Editing a two-helix minibinder against a carbohydrate-binding protein from Faecalibaculum rodentium

The target is a carbohydrate-binding protein from Faecalibaculum rodentium, and the sequence used may be only one domain of it: VNHLVFDEEQFKAHVKQEQEAAALAEAEAKLAEVSRDALLAGVDDEVALTMTCLYPEWQAGQEYKTGNRLRFGDGGFIKVLQDHKSQADWLPGDTPSLYAVIADPAIEWPEWEQRYGENPYMAGDKVTFEGERYICKRDNVSHSPEELPDAWEKAE

The binder is a 67-residue minibinder, and this is the design everything began from: SSLEEILEKVKEEIMEEQAKNYKELYAKNEERARKLMNKALKVFYPGYTDEELREKERKAFDKAYLQ

Here is the predicted structure of the unmutated complex.
Amino acid sequence: VNHLVFDEEQFKAHVKQEQEAAALAEAEAKLAEVSRDALLAGVDDEVALTMTCLYPEWQAGQEYKTGNRLRFGDGGFIKVLQDHKSQADWLPGDTPSLYAVIADPAIEWPEWEQRYGENPYMAGDKVTFEGERYICKRDNVSHSPEELPDAWEKAE
Amino acid sequence: SSLEEILEKVKEEIMEEQAKNYKELYAKNEERARKLMNKALKVFYPGYTDEELREKERKAFDKAYLQ
């Protein structure tokens, strides 16, 4: 009788210790996950471009926040421009109001892309448009060299 | 584990993952791969000496080659 009571109390103490260890391990894993996210978020775009593999791939159905960085397509790296839940009909390549390409600084004349008020072209920005090089003349330009030629200077 | 130990483990895991992604580049152009790793190391280990960063870099690539 006392043997059975003693064994039951030892079993309960063991189970409690295992539950506490599991809870601590889960808390440490969550802290590590949050810490990774914070470290990667604190990197500027230039450095983040050297470590794109560390950022998640874009997926539909995900809650994204402004500033999140994601891989998309074949080698693409993008930044989220507005808080939203992603959808299959709003792909990063098709939705410039929600996503911007993070430009590789080694490309001096990146291809012109449609931008919106959250990420417009600024004076001095360089682009290639239909095989020709242009320099943006004004701040807050979203239109192409064809759509608004007065805002762009052909560089040749 | 302390917060500092968890943070260091996370930083080491990030650097190891980065080194794995640079394995092919490292084989073709070691200098460029090391420059890119050093750029990342300086962000996560501000204030470390060049010798300390080189040791972190070495450790990350060693772990990446062990798979």
């Amino acid at each position: 009788v006392n043997h059975l009571v003693f064994d039951e109390e030892q079993f309960k103490a063991h189970v409690k210790q295992e539950q506490e260890a599991a809870a601590l391990a889960e808390a440490e894993a969550k802290l590590a996950e949050v810490s990774r996210d914070a470290l990667l978020a604190g990197v500027d775009d230039e450095v983040a471009l050297t470590m794109t593999c560390l950022y998640p791939e874009w997926q539909a159905g995900q809650e994204y926040k402004t500033g999140n960085r994601l891989r998309f397509g074949d080698g693409g790296f993008i930044k989220v421009l507005q808080d939203h839940k992603s959808q299959a009909d709003w792909l990063p390549g098709d939705t410039p109001s929600l996503y911007a390409v993070i430009a590789d600084p080694a490309i001096e004349w990146p291809e012109w892309e449609q931008r919106y008020g959250e990420n417009p072209y600024m004076a001095g920005d360089k682009v290639t448009f239909e095989g020709e090089r242009y320099i943006c003349k004004r701040d807050n330009v979203s239109h192409s060299p064809e759509e608004l030629p007065d805002a762009w200077e052909k560089a040749e | 584990s302390s917060l500092e130990e968890i943070l260091e483990k996370v930083k080491e895991e990030i650097m190891e993952e980065q080194a794995k992604n640079y394995k092919e580049l490292y084989a073709k152009n070691e200098e460029r791969a090391r420059k890119l790793m050093n750029k990342a190391l300086k962000v996560f280990y501000p204030g470390y000496t060049d010798e300390e960063l080189r040791e972190k870099e070495r450790k990350a690539f060693d772990k990446a080659y062990l798979q």

Every structure and every outcome below was computed, not measured, so whether any of these designs really binds is unknown.

In the starting model, two binder helices lie against the target. Along the binder's helix 1, L3, I6 and V10 cover the target's L31, A32, S35 and R36, while K11 and I14 sit on its L39 and L40. Further along, E17 forms a salt bridge with the target's R36, and the side chains of Q18 and Y22 hydrogen-bond to the backbone of its T50. From the binder's helix 2, L36 touches the target's T50, K39 pairs with its E46, V43 rests on its V47, and F44 sits against its L39 and V43. At the binder's start, the backbone of S1 hydrogen-bonds to the target's E28. It is a mostly greasy interface with charged contacts around it. Each mutant below is compared with the incumbent, meaning the best design up to that point.

The first mutant, I6->L + L36->F, was a far poorer predicted binder than the incumbent, which stayed as it was. I6 had been touching the target's E28, L31 and A32, and L36 its T50. The model could not place the mutant with any confidence, so there are no new contacts to read. Both edits keep a nonpolar side chain but change its shape or size, which may not have suited the fit; the pair can't be separated.

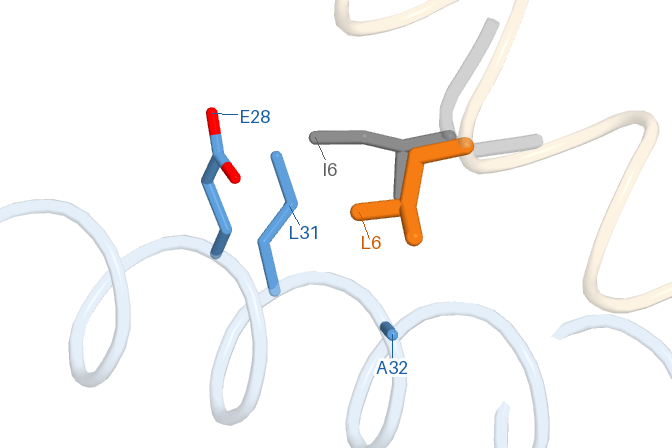
I6->L laid onto the earlier design's pose, with the old side chain in gray, the new one in orange and the target's E28, L31 and A32 in blue. Here and below, any dashes link polar atoms that lie close in one sampled model; a bond that most other predictions lack is treated as absent in the text.

Next came A40->L + V43->N, which was predicted to bind far worse, so neither edit was kept. A40 had made only slight contact with the target's V47 and M51, and V43 had rested on V47. Again no trustworthy pose came out. Asparagine puts a polar group where a greasy one met a valine, a likely problem, though the leucine arrived with it and could share the blame.

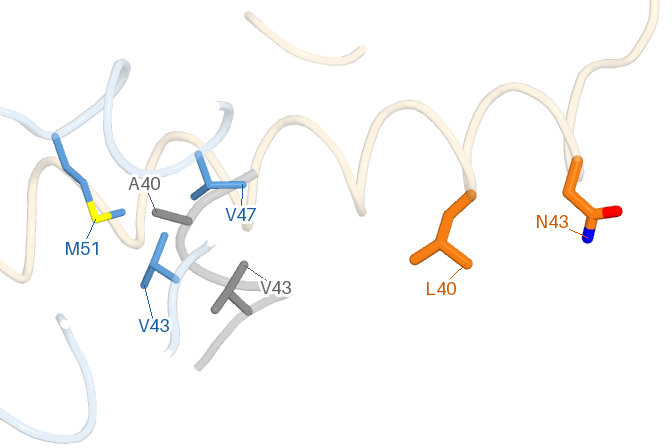
A40->L and V43->N laid onto the earlier design's pose, beside the target's V43, V47 and M51.

V10->L + L36->G underperformed the incumbent in silico by a wide margin and was dropped. V10 had covered the target's A32, S35 and R36, and L36 its T50. The mutant's placement was too uncertain to interpret. Glycine removes the whole side chain at 36, which probably cost contact there, but the larger residue at 10 was not tested separately.

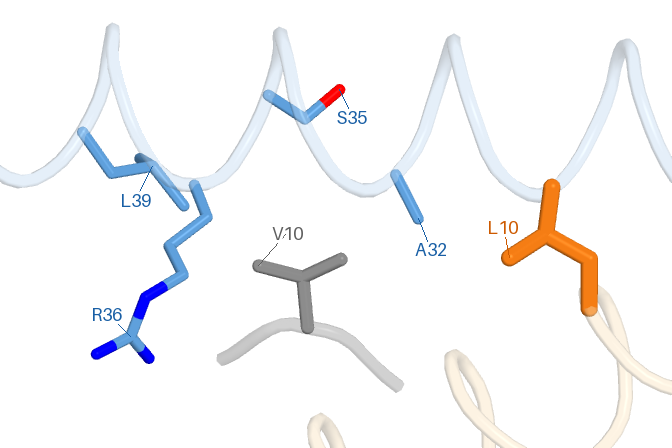
V10->L laid onto the earlier design's pose, near the target's A32, S35, R36 and L39.

F44->I, a single edit, was a far poorer predicted binder, and the incumbent held. F44 had sat against the target's L39 and V43, and without it the predicted complex lost its definition. Isoleucine is still nonpolar but smaller and not aromatic, so the ring's size may be what mattered.

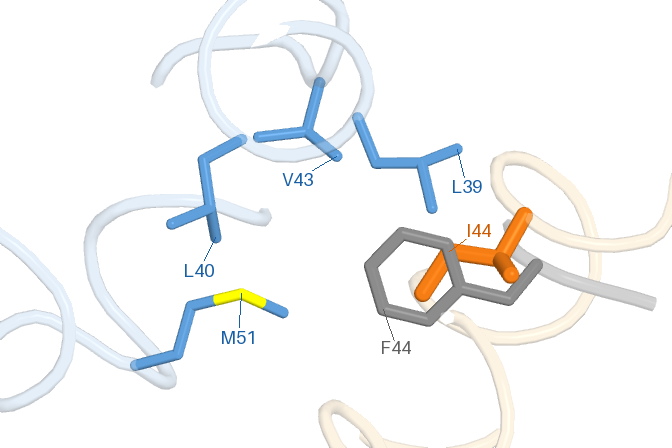
F44->I, with the target's L39, L40, V43 and M51.

L3->T + V10->M was predicted to bind better than the incumbent, and both edits were carried forward. T3 still touched the target's L31, as L3 had. M10 kept A32 and R36 but let go of S35. Elsewhere, the binder's L7 now reached the target's L39, and I14 added M51 and L54, while E17 lost its salt bridge with R36 and Q18 its hydrogen bond to the backbone of T50. The extra nonpolar contact perhaps outweighed the lost polar ones. Which edit helped is unknown.

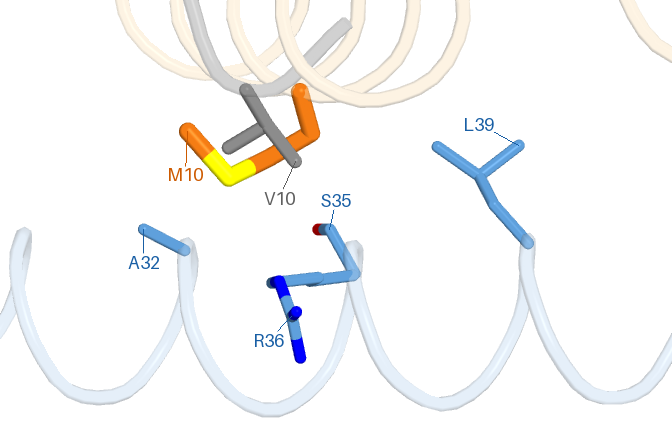
V10->M, with the target's A32, S35, R36 and L39.

With T3 and M10 in place, F44->Y was predicted to bind far worse, and F44 stayed. The phenylalanine had been touching the target's L39 and V43; the tyrosine version gave no dependable pose. Tyrosine keeps the ring but adds a polar hydroxyl, which was probably unwelcome beside those nonpolar residues.

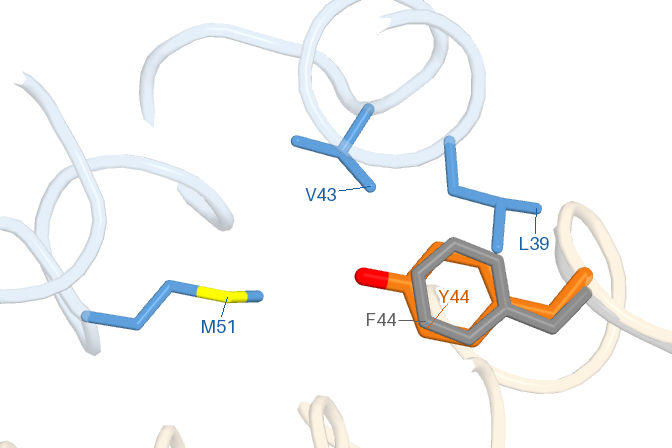
F44->Y laid onto the earlier design's pose, with the target's L39, V43 and M51.

K11->R + F44->L fell far short of the incumbent in silico, and both edits were discarded. K11 had lain on the target's L39, and F44 on L39 and V43. No reliable contacts could be read for the mutant. Arginine keeps the positive charge, whereas leucine gives up the aromatic ring, so the change at 44 is the likelier culprit, but this pair alone doesn't prove it.

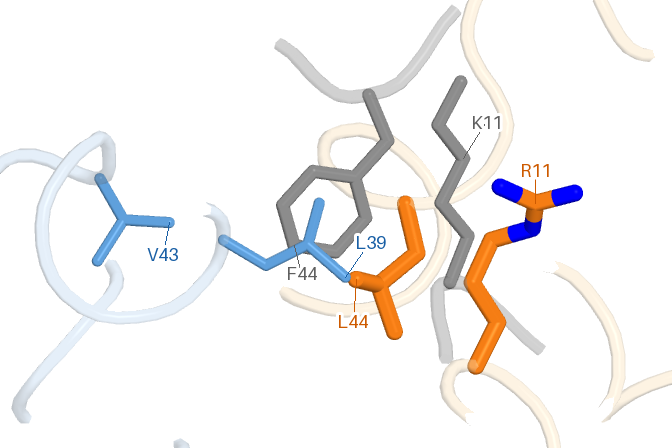
K11->R and F44->L, with the target's L39 and V43.

I14->N, made alone, was a far poorer predicted binder and was not kept. In the incumbent, I14 touched the target's L39, L40, M51 and L54, a thoroughly greasy set of neighbors. The mutant's pose could not be trusted. A polar amide among those residues is probably a poor exchange for a nonpolar side chain.

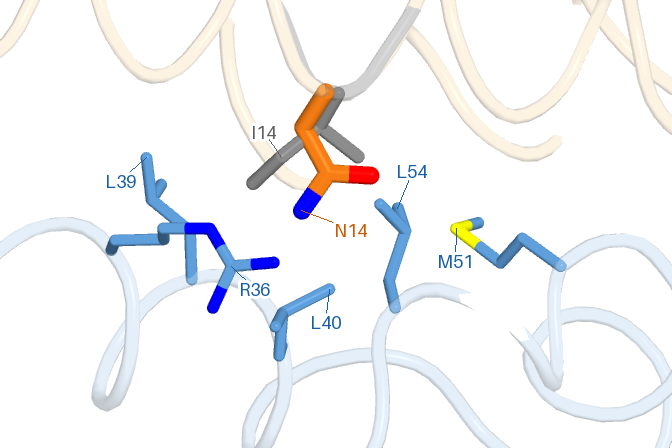
I14->N laid onto the earlier design's pose, with the target's R36, L39, L40, M51 and L54.

The same kind of swap one helical stretch earlier, L7->N, was also predicted to bind far worse, leaving the incumbent unchanged. L7 had been in contact with the target's L39, and the model found no convincing position for the mutant. Here too, the likely cost was replacing a nonpolar side chain with a polar one.

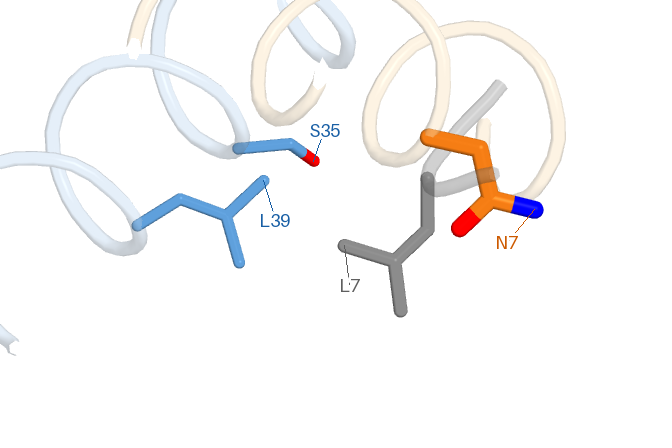
L7->N laid onto the earlier design's pose, with the target's S35 and L39.

Q18->E + A40->F underperformed in silico by a large margin, so Q18 and A40 remained. Q18 had hydrogen-bonded to the target's T50 and touched M51; A40 had only grazed V47. The mutant's binding pose was left unresolved. Glutamate brings a negative charge and phenylalanine a great deal of bulk, and either could have done the damage.

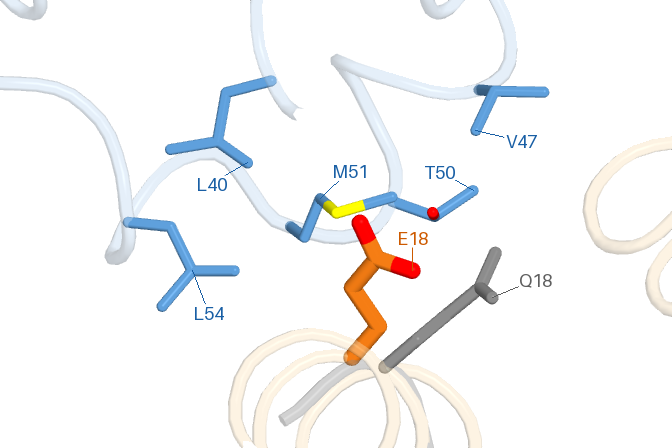
Q18->E laid onto the earlier design's pose, with the target's L40, V47, T50, M51 and L54.

M10->L + A40->S was a poorer predicted binder, though not drastically so, and the incumbent stood. This time the contacts were readable. L10 touched the target's A32, S35 and R36, one more residue than M10 had, and S40 only brushed V47 and M51. Meanwhile the binder's I6 lost the target's L31. That loss may be part of the story, but the contacts don't settle it, or say which edit was responsible.

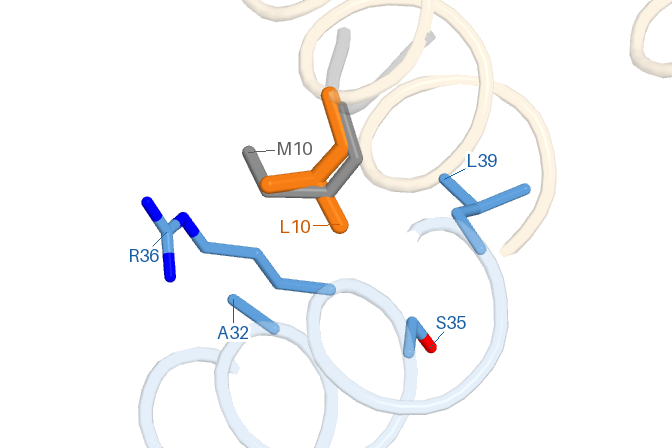
M10->L, with the target's A32, S35, R36 and L39.

K39->R + F44->Y was predicted to bind far worse, and neither edit survived. K39 had formed salt bridges with the target's D44 and E46 while resting on V47, and F44 had touched L39 and V43. No firm pose emerged. Arginine preserves the charge, and F44->Y had already done badly alone, so the tyrosine probably accounts for much of the drop.

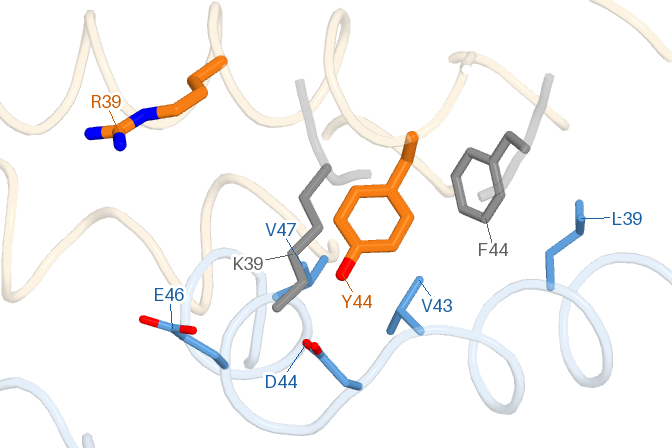
K39->R and F44->Y laid onto the earlier design's pose, with the target's L39, V43, D44, E46 and V47.

I6->V + L36->G was predicted to bind worse than the incumbent, by a clear but not extreme amount, and was set aside. V6 kept the target's L31 and A32 but lost E28, and G36 hardly met V47 and T50. M10 gained S35, yet I14 lost M51 and L54, and N21 lost its hydrogen bond to the backbone of T50. Both edits shrink a nonpolar side chain, which likely thinned the contact, in shares that can't be divided.

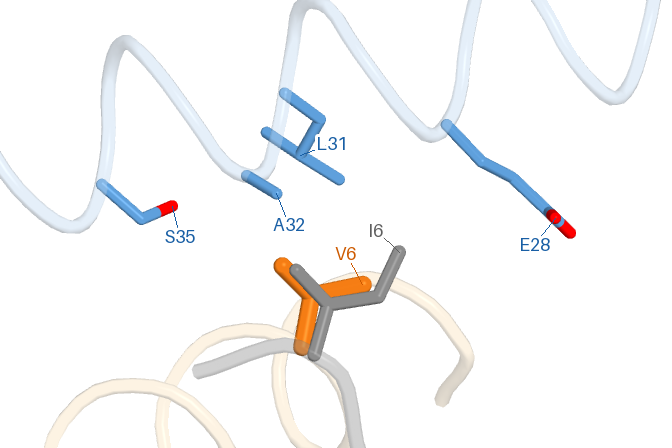
I6->V, with the target's E28, L31, A32 and S35.

M10->V + A40->L outperformed the incumbent in silico, and both edits were carried forward, returning position 10 to its original valine. V10 now touched the target's A32, S35, R36 and L39, and L40 made proper contact with V47, where A40 had scarcely reached. F44 gave up V43. A larger nonpolar side chain against V47 is a plausible source of the gain, but the edits came together.

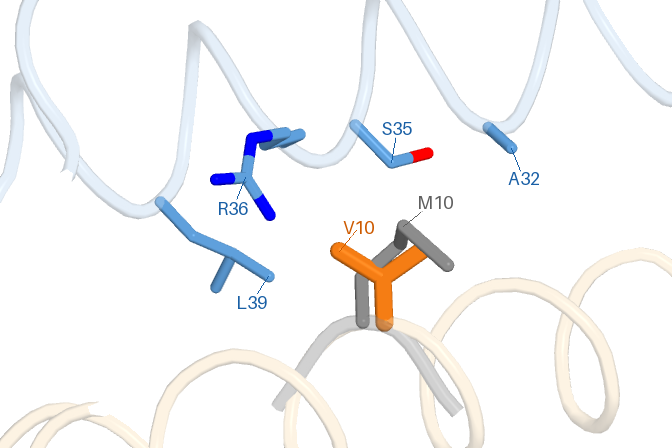
M10->V, with the target's A32, S35, R36 and L39.

K39->Y, on its own, was a far poorer predicted binder, so the lysine stayed. Y39 still rested on the target's V47, but the salt bridges with D44 and E46 were gone. With a single edit and a readable pose, losing the positive charge next to two acidic residues is the likely reason.

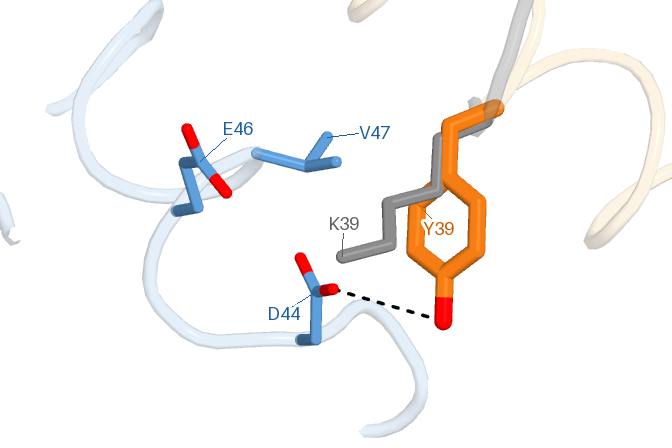
K39->Y, with the target's D44, E46 and V47.

L25->S + K39->R was predicted to bind far worse, and the incumbent was retained. L25 had touched the target's T50, and K39 had held D44 and E46. The model offered no pose worth reading. Serine is smaller and more polar than leucine, which may have hurt, but arginine was not tried at 39 without a partner.

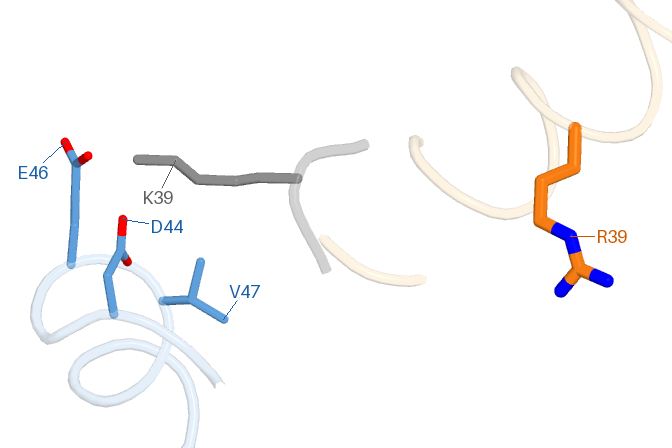
K39->R laid onto the earlier design's pose, with the target's D44, E46 and V47.

I14->M underperformed the incumbent in silico by a plain margin and was not adopted. M14 kept the target's L39, L40 and L54 but lost M51, which the binder's E17 and L40 picked up instead, and L36 let go of T50. Methionine is nonpolar too, so the shift in contacts explains the result only in part.

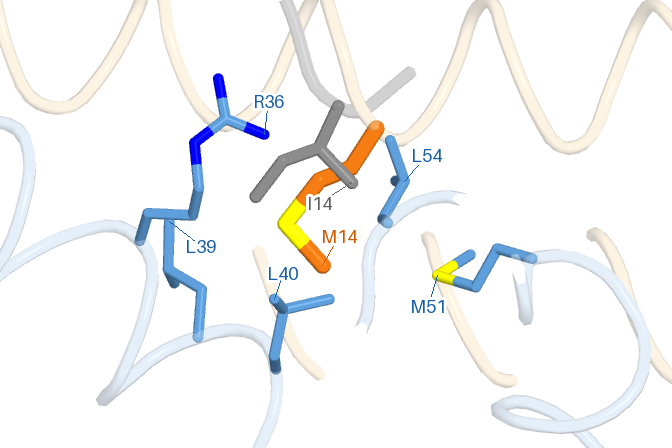
I14->M, with the target's R36, L39, L40, M51 and L54.

Q18->F was a better predicted binder than the incumbent, and it was carried forward. F18 gave up the hydrogen bond to the target's T50 but rested on that same residue. The binder's L36 gained V47, and V43 gained L39 and G42, while L7, V10 and K11 all drew away from L39. A large nonpolar ring may simply have been worth more here than one hydrogen bond.

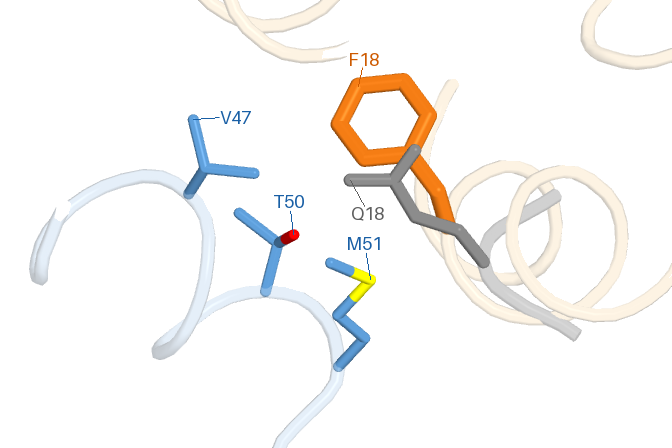
Q18->F, with the target's V47, T50 and M51.

That mutant is the overall best, and it is predicted to bind far better than the starting design. It differs from the start by L3->T, Q18->F and A40->L: SSTEEILEKVKEEIMEEFAKNYKELYAKNEERARKLMNKLLKVFYPGYTDEELREKERKAFDKAYLQ

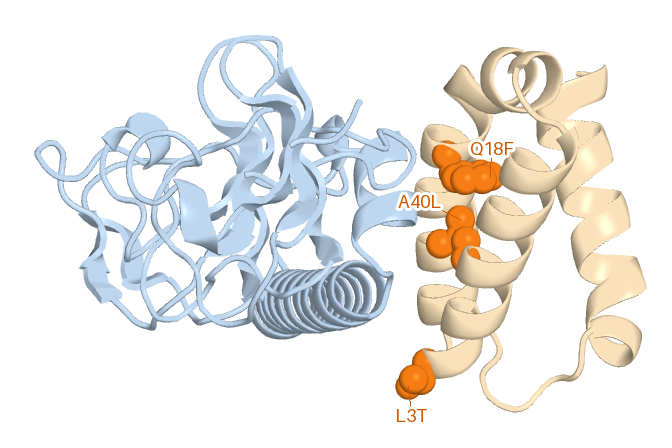
The whole final complex, target in pale blue and binder in pale orange, with the side chains that differ from the start as orange spheres.

So what does this target want from a binder? The predictions favor a nonpolar face on helix 1. Position 14 is the clearest case: it meets the target's L39, L40, M51 and L54, and isoleucine beat both asparagine and methionine in single edits. Position 7 should also stay nonpolar, since asparagine alone was very costly. Isoleucine at 6 and valine at 10 are the safe choices, but their alternatives were only tried in pairs, and methionine at 10 was once part of an improvement. Threonine at 3 is acceptable in the company it kept.

At 18, by the target's T50, the predictions favor phenylalanine over glutamine; glutamate is doubtful, having been tried only alongside another edit. On helix 2, position 44 wants phenylalanine against the target's L39: isoleucine and tyrosine each failed badly alone, and leucine did so in a pair. Position 39 needs a positive charge facing the target's D44 and E46, and lysine is the one to keep, as arginine only appeared in poor pairs. Leucine at 40, against V47, looks useful but unproven, having been in one good pair and one bad one. Leucine at 36 and valine at 43 are best left alone, with the same caution about paired edits. Above all, avoid putting polar side chains into the greasy stretch around L39, and avoid giving up the lysine that answers the acidic pair.